# Designing a minibinder against a Clan AA aspartic protease

The target is a Clan AA aspartic protease from a Rubrobacteraceae bacterium.

Target sequence: MRGRVVADGTEAVLSLGVFDPGRGGGQANVRAVIDTGFTGHVTLPPRVVRSLALPDLGSEELMLADGSTEIASVHRATVEWHGRPRTVPALAIGGDPLVGMALLAGSRLVMDAVPGGEGVIEER

Starting binder sequence: NPDWVSKKFVVEAFVEEAEEEGKPLKIIMENEGGTATLYVHFDGKTYIYDMDKDDNVKLVEIQ

This is the structural model for those sequences.
């Protein structure tokens, strides 16, 4: 999977296809940030979760960057990962969609760490 | 643990030095589902770090 390094050279972004396979429902392509500090699979903005009507799986407590805690709803999402559908829990959180370490399990991220450089996620 | 530092801080330091010197910088992260390794290729050397779950790194080897 191919992405692009952001202006600071420290992070990669990629286009991530998100859908609900059980309904023949809509698809969304989101610009997701690869975040090695996020231990989960994905986060999605609540507007994307609502527009795709992703099934509610409950809620989880999470710690924000400032040390405070927030309750986020958890939804079933299917993402296109290495050309195949993969169903994962997604946290409904505002801001940029994130790809976390749980989704990156078994992958290698290679970045040319310059602004506008290429980021590549390879299946190990 | 005093040997572990923020990955972000380490990567930013390499990015700044690479920009200042006009040299290429390549970063590789491999994730095995519970452990991760960060490789930094810079100036003809490879810096190898262990990564923990809190996005901190510890230098293990320079090749």
């Amino acid at each position: 999977m191919r992405g692009r390094v952001v202006a600071d050279g420290t992070e990669a972004v990629l286009s991530l296809g998100v859908f609900d396979p059980g309904r023949g429902g809509g698809q969304a392509n989101v610009r997701a940030v690869i975040d090695t500090g996020f231990t989960g699979h994905v986060t999605l903005p609540p507007r994307v979760v609502r527009s795709l009507a992703l099934p509610d799986l409950g809620s989880e407590e999470l710690m924000l960057a400032d040390g405070s805690t927030e309750i986020a709803s958890v939804h079933r999402a299917t993402v296109e990962w290495h050309g195949r559908p993969r169903t994962v829990p997604a946290l409904a959180i505002g801001g940029d969609p994130l790809v976390g370490m749980a989704l990156l399990a078994g992958s290698r991220l290679v970045m040319d760490a310059v602004p506008g450089g290429e980021g590549v996620i390879e299946e190990r | 643990n005093p040997d572990w530092v923020s990955k972000k801080f380490v990567v930013e330091a390499f990015v700044e030095e690479a920009e200042e010197e006009g040299k290429p910088l390549k970063i590789i992260m491999e994730n095995e589902g519970g452990t991760a390794t960060l490789y930094v290729h810079f100036d003809g050397k490879t810096y190898i770090y262990d990564m923990d779950k809190d996005d901190n790194v510890k230098l293990v080897e320079i090749q």

All structures and outcomes here are computed predictions, not experimental measurements.

## The binder's first helix and the loop after its first strand

Q: What does K7Q, in the binder's first helix, do to the starting design?

A: Predicted affinity falls sharply. Lys7 hydrogen-bonds to the target's Thr36, whereas the glutamine mutant cannot be placed reliably on the target, so the cause is unclear. The starting design remains the running best.

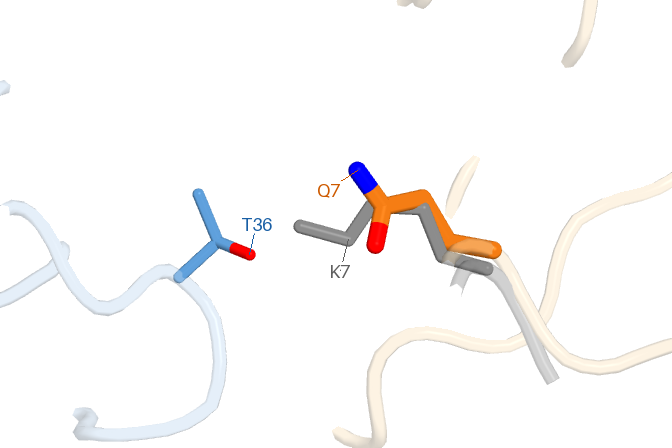
K7Q beside the target's Thr36, with the old side chain gray, the new one orange and target residues blue. Each close-up shows one of several predicted models, with close polar atoms joined by dashes; the description keeps to bonds found in a majority of the models.

Q: How does V11H, a turn along that helix, fare?

A: It is predicted to diminish binding. Val11 rests against the target's Thr10, and with histidine the binding arrangement becomes uncertain. A polar ring may suit this spot less well than an aliphatic side chain.

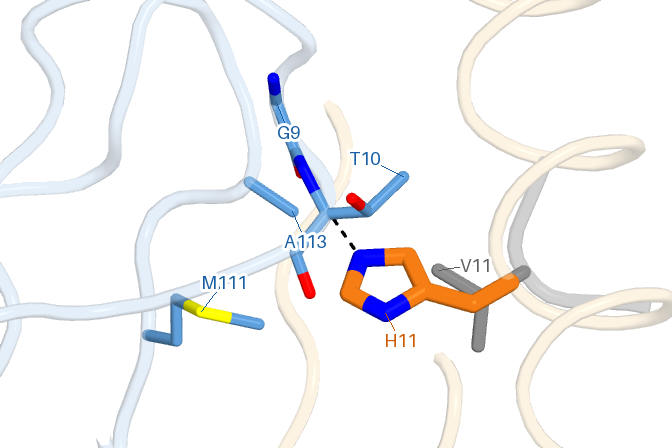
V11H with the target's Gly9, Thr10, Met111 and Ala113.

Q: What follows from G33P, in the loop after the first strand?

A: The mutant is far inferior by the score. Gly33 only brushes the target's Ala105, and the proline mutant yields no dependable complex. Proline restricts the backbone and lacks an amide hydrogen, which may distort the loop.

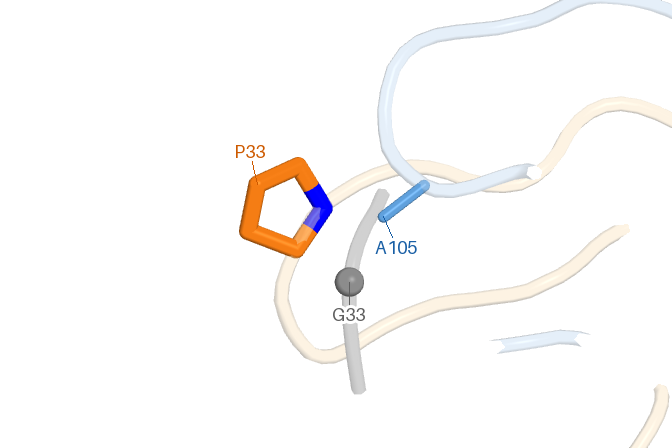
G33P near the target's Ala105.

## The first strand and the turn into the second

Q: What is the effect of E30D, in the binder's first strand?

A: Predicted affinity rises. Glu30 lies against the target's Arg108 and forms a salt bridge with it. Aspartate keeps both interactions and also pairs with Arg124, so the shorter acid seems better placed between the arginines. Meanwhile, the binder's Met29 gains contact with the target's Thr36, and its Asn31 stops resting on Met101. E30D joins the running best.

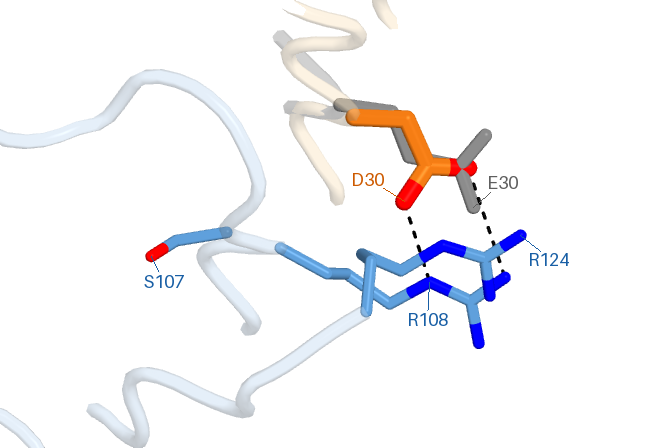
E30D with the target's Ser107, Arg108 and Arg124.

Q: How does the loop replacement G34N compare?

A: It is predicted to boost binding and is carried forward. Gly34 has no consistent target contact, and asparagine merely grazes the target's Met101, so the benefit may be indirect. The binder's Asp30 now leans on Arg124 instead of Arg108, Asn31 switches a hydrogen bond from the backbone of Met101 to that of Ser107, Met51 meets Thr36, and Met29 leaves Met101.

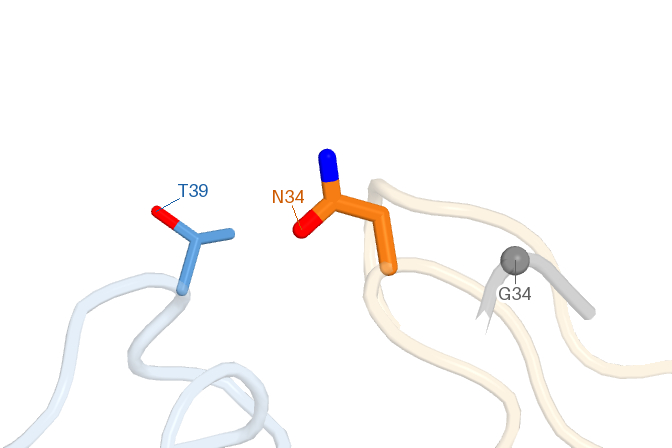
G34N near the target's Thr39, with the old binder laid onto the new pose.

Q: What about T35E, in the second strand?

A: Predicted affinity falls steeply. Thr35 has only a faint contact with the target's Met101, and the glutamate mutant has no reliable placement. The contacts do not explain this, though losing a strand-favoring threonine could unsettle the binder's sheet.

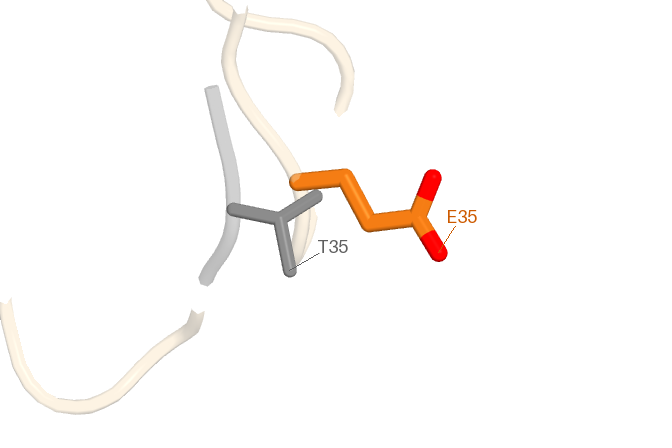
T35E, with no target residue close enough to be drawn.

Q: What does I27M do in the first strand?

A: The mutant is inferior by the score. Both residues make a backbone hydrogen bond with the target's Met111 and touch Ala113, so the contacts reveal no cause. Isoleucine's branched shape may support the strand better.

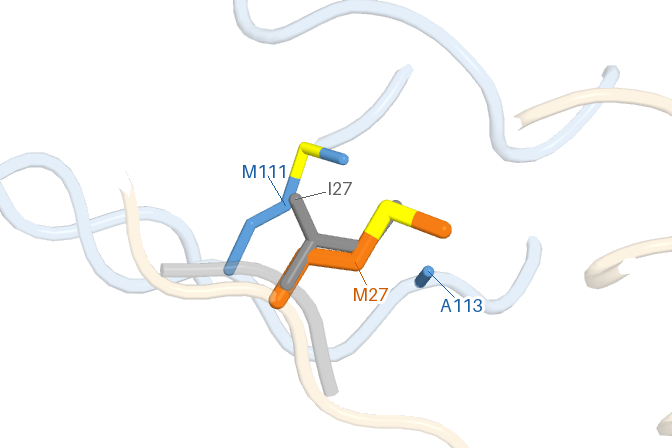
I27M with the target's Met111 and Ala113.

## The third and fourth strands

Q: How does D55Q, in the fourth strand, turn out?

A: It is predicted to diminish binding. Asp55 hydrogen-bonds to the target's Thr36 and sits against Thr36 and Gly37. Glutamine retains all this and adds a bond to the Thr36 backbone, but the binder's Met51 loses touch with Thr36. The extra bond may not repay that lost packing.

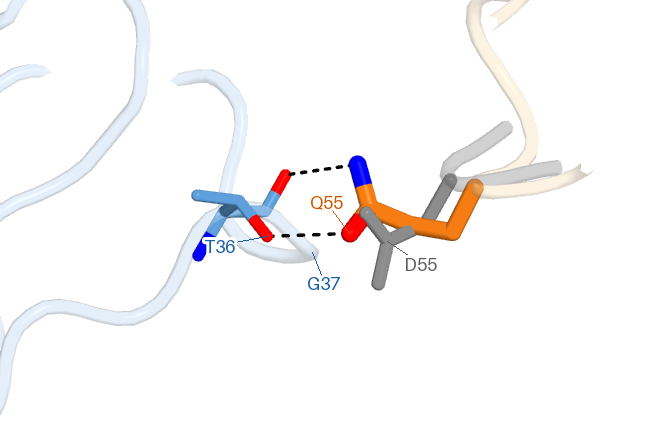
D55Q with the target's Thr36 and Gly37.

Q: What happens with M51T, in the third strand?

A: Predicted affinity falls by a wide margin. Met51 reaches the target's Thr36 and Met101, while threonine makes no lasting target contact and is probably too short. The binder's Asp30 regains packing against Arg108, without rescuing the mutant.

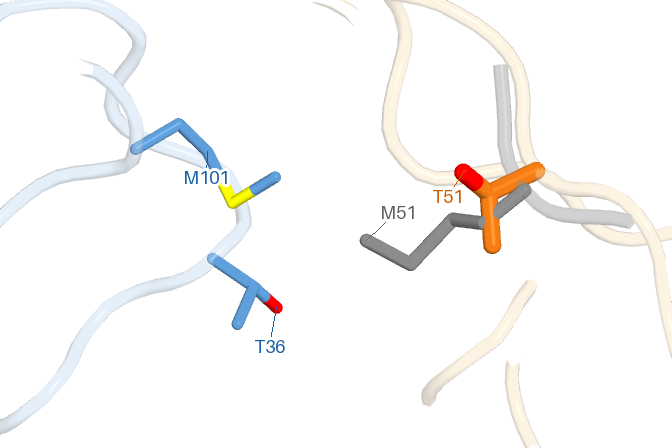
M51T with the target's Thr36 and Met101.

## The end of the first strand and its loop

Q: What does N31F, in the first strand, change?

A: It is predicted to boost binding greatly. Asn31 touches the target's Leu104 and hydrogen-bonds to the Ser107 backbone through its side chain. Phenylalanine gives up that bond, keeps the backbone bonds to Gly106, Ser107 and Arg124, and nestles among Thr36, Met101, Leu104 and Leu109. Burying a ring in this mostly hydrophobic pocket likely explains the gain, even though the binder's Met51 loses contact with Met101. N31F enters the running best.

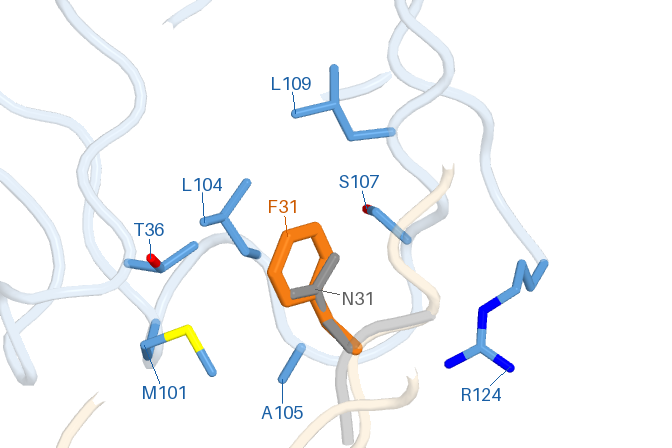
N31F among the target's Thr36, Met101, Leu104, Ala105, Ser107, Leu109 and Arg124.

Q: How does G33S compare in the adjoining loop?

A: Predicted affinity holds steady. Serine, like glycine, only skims the target's Met101 and Ala105, and the binder's Met51 regains contact with Met101. The running best keeps glycine.

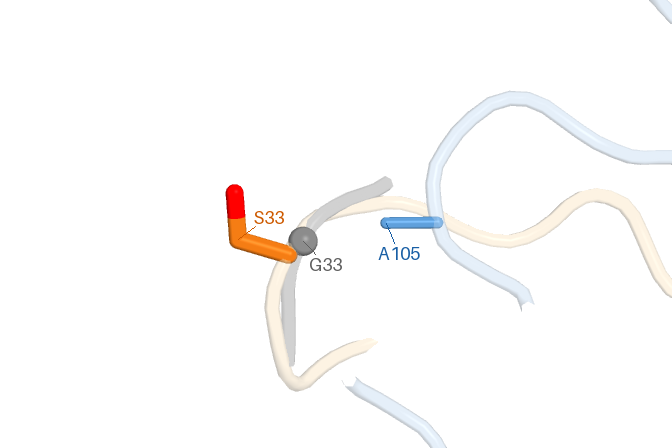
G33S near the target's Ala105.

Q: And G33F, at the same position?

A: The mutant is about level by the score and is not kept. Glycine brushes the target's Met101 and Ala105, and the ring brushes only Ala105. The binder's Met51 regains Met101, while its Val15 loses Gly9. Side-chain size seems unimportant here, which fits a backbone explanation for proline's effect.

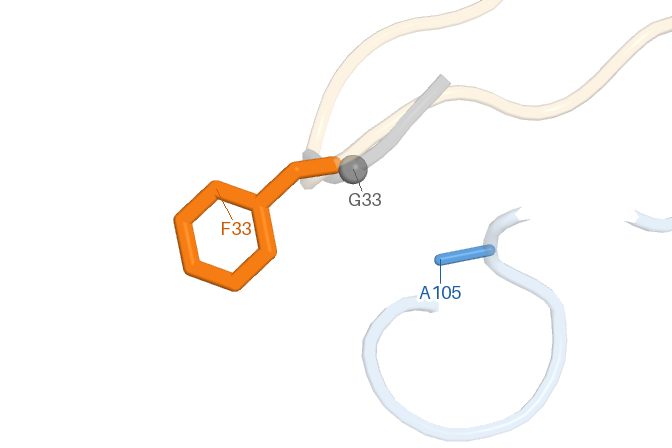
G33F near the target's Ala105.

## The first helix and first strand

Q: What is the result of V11L, in the first helix?

A: Predicted binding is essentially unchanged, and valine stays. Leucine rests on the target's Thr10 just as valine does. Together with the histidine mutant, this suggests a preference for aliphatic side chains, with some latitude in size.

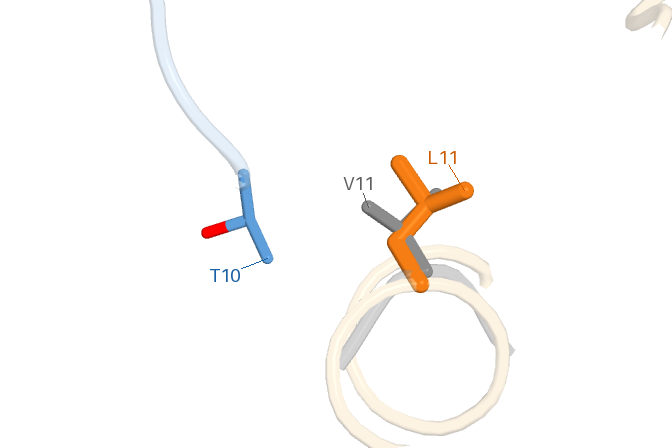
V11L beside the target's Thr10.

Q: How does K7T fare in the same helix?

A: Predicted affinity hardly moves, and lysine stays. Lys7 lies against the target's Thr36 and hydrogen-bonds to it, whereas threonine scarcely reaches it. Elsewhere, the binder's Met29 gains contact with Leu109. The lysine's bond looks dispensable in this design, so its loss alone is a doubtful explanation for K7Q, which was made before the other replacements.

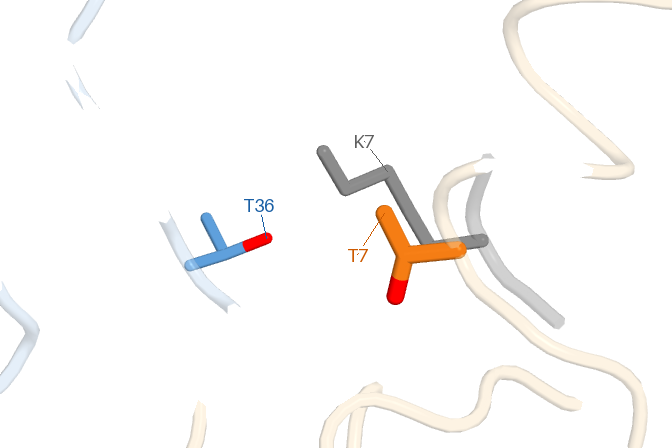
K7T beside the target's Thr36.

Q: What does the charge reversal K26E do in the first strand?

A: The mutant is comparable by the score and is not adopted. Either side chain lies against the target's Val110, though the binder's Val15 loses Gly9 in the mutant. Lys26 pairs with the target's Asp112 in the starting design but not in the running best, which may be why its charge matters little.

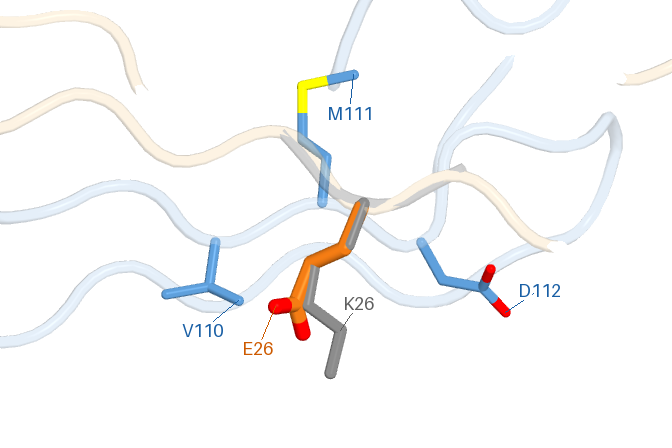
K26E with the target's Val110, Met111 and Asp112.

Q: What about M29I, further along that strand?

A: It is predicted to leave binding much the same, and methionine stays. The backbone hydrogen bond with the target's Leu109 persists, while side-chain contact moves from Thr36 to Leu109. This appears to be an even trade.

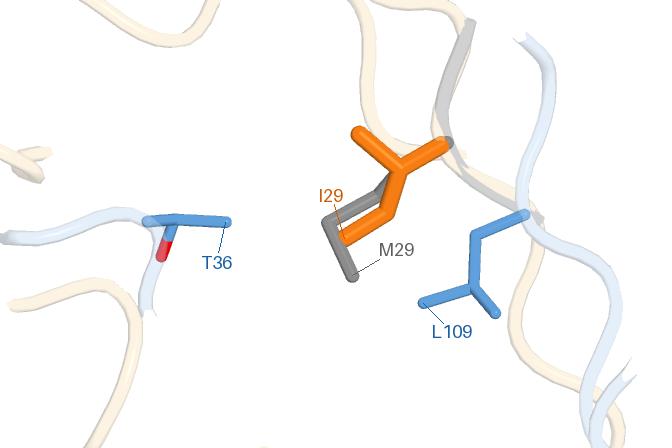
M29I with the target's Thr36 and Leu109.

Q: How does E12N, in the first helix, compare?

A: Predicted affinity is about the same, and glutamate stays. Glu12 rests on the target's Thr10 but lies near the like-charged Asp8. Asparagine removes that charge and nearly loses Thr10, so the effects may cancel.

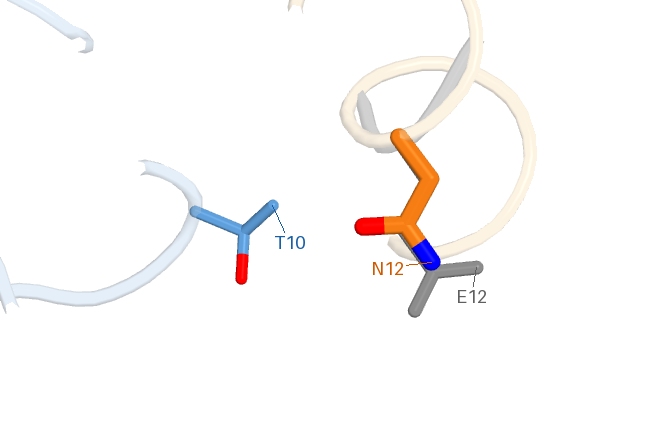
E12N near the target's Thr10.

Q: What follows from I27S, in the first strand?

A: Predicted affinity falls. Serine keeps the backbone bond with the target's Met111 but loses isoleucine's side-chain contacts with Met111 and Ala113. The binder's Val15 also parts from Gly9, and its Lys26 from Val110. Since methionine is also inferior by the score, this position probably needs a branched shape as well as hydrophobic bulk.

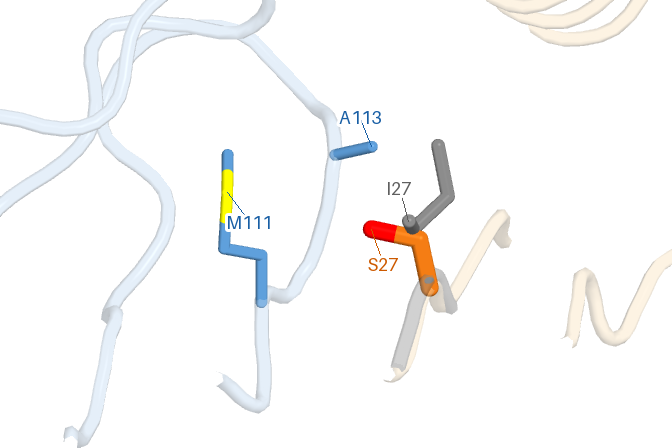
I27S with the target's Met111 and Ala113.

## What the target wants from a binder

The best design overall carries E30D, G34N and N31F, and is predicted to bind far better than the starting design.

Final binder sequence: NPDWVSKKFVVEAFVEEAEEEGKPLKIIMDFEGNTATLYVHFDGKTYIYDMDKDDNVKLVEIQ

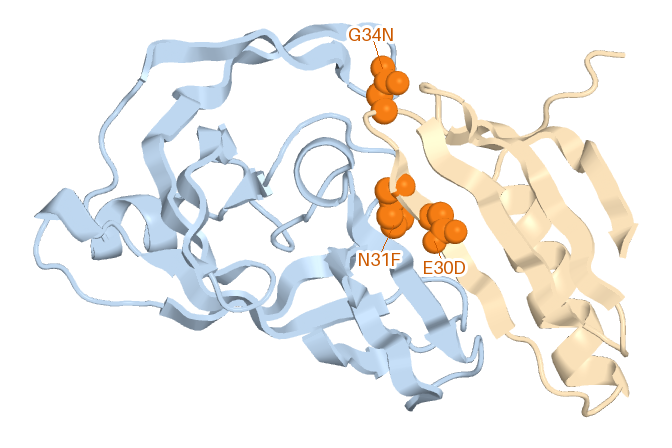
The final complex, with the target pale blue, the binder pale orange and side chains that differ from the start shown as orange spheres.

The predictions favor a binder strand that pairs with the target's edge, with backbone bonds from Leu25, Ile27, Met29 and Phe31 to the target's Ala113, Met111, Leu109 and Gly106/Ser107. Along it, they favor isoleucine at 27, a short acid at 30 between Arg108 and Arg124, and above all an aromatic ring at 31 in the pocket of Thr36, Met101, Leu104 and Leu109. The binder's Glu32 also pairs with Arg124.

Around the target's Thr36, they favor a long hydrophobic side chain at binder position 51 and aspartate at 55. An aliphatic residue at 11 suits the target's Thr10, and asparagine is preferred to glycine at 34. Positions 12, 26, 29 and 33 allow some variation.

The predictions argue against proline at 33, glutamate at 35, threonine at 51, histidine at 11, methionine or serine at 27, and glutamine at 7 or 55.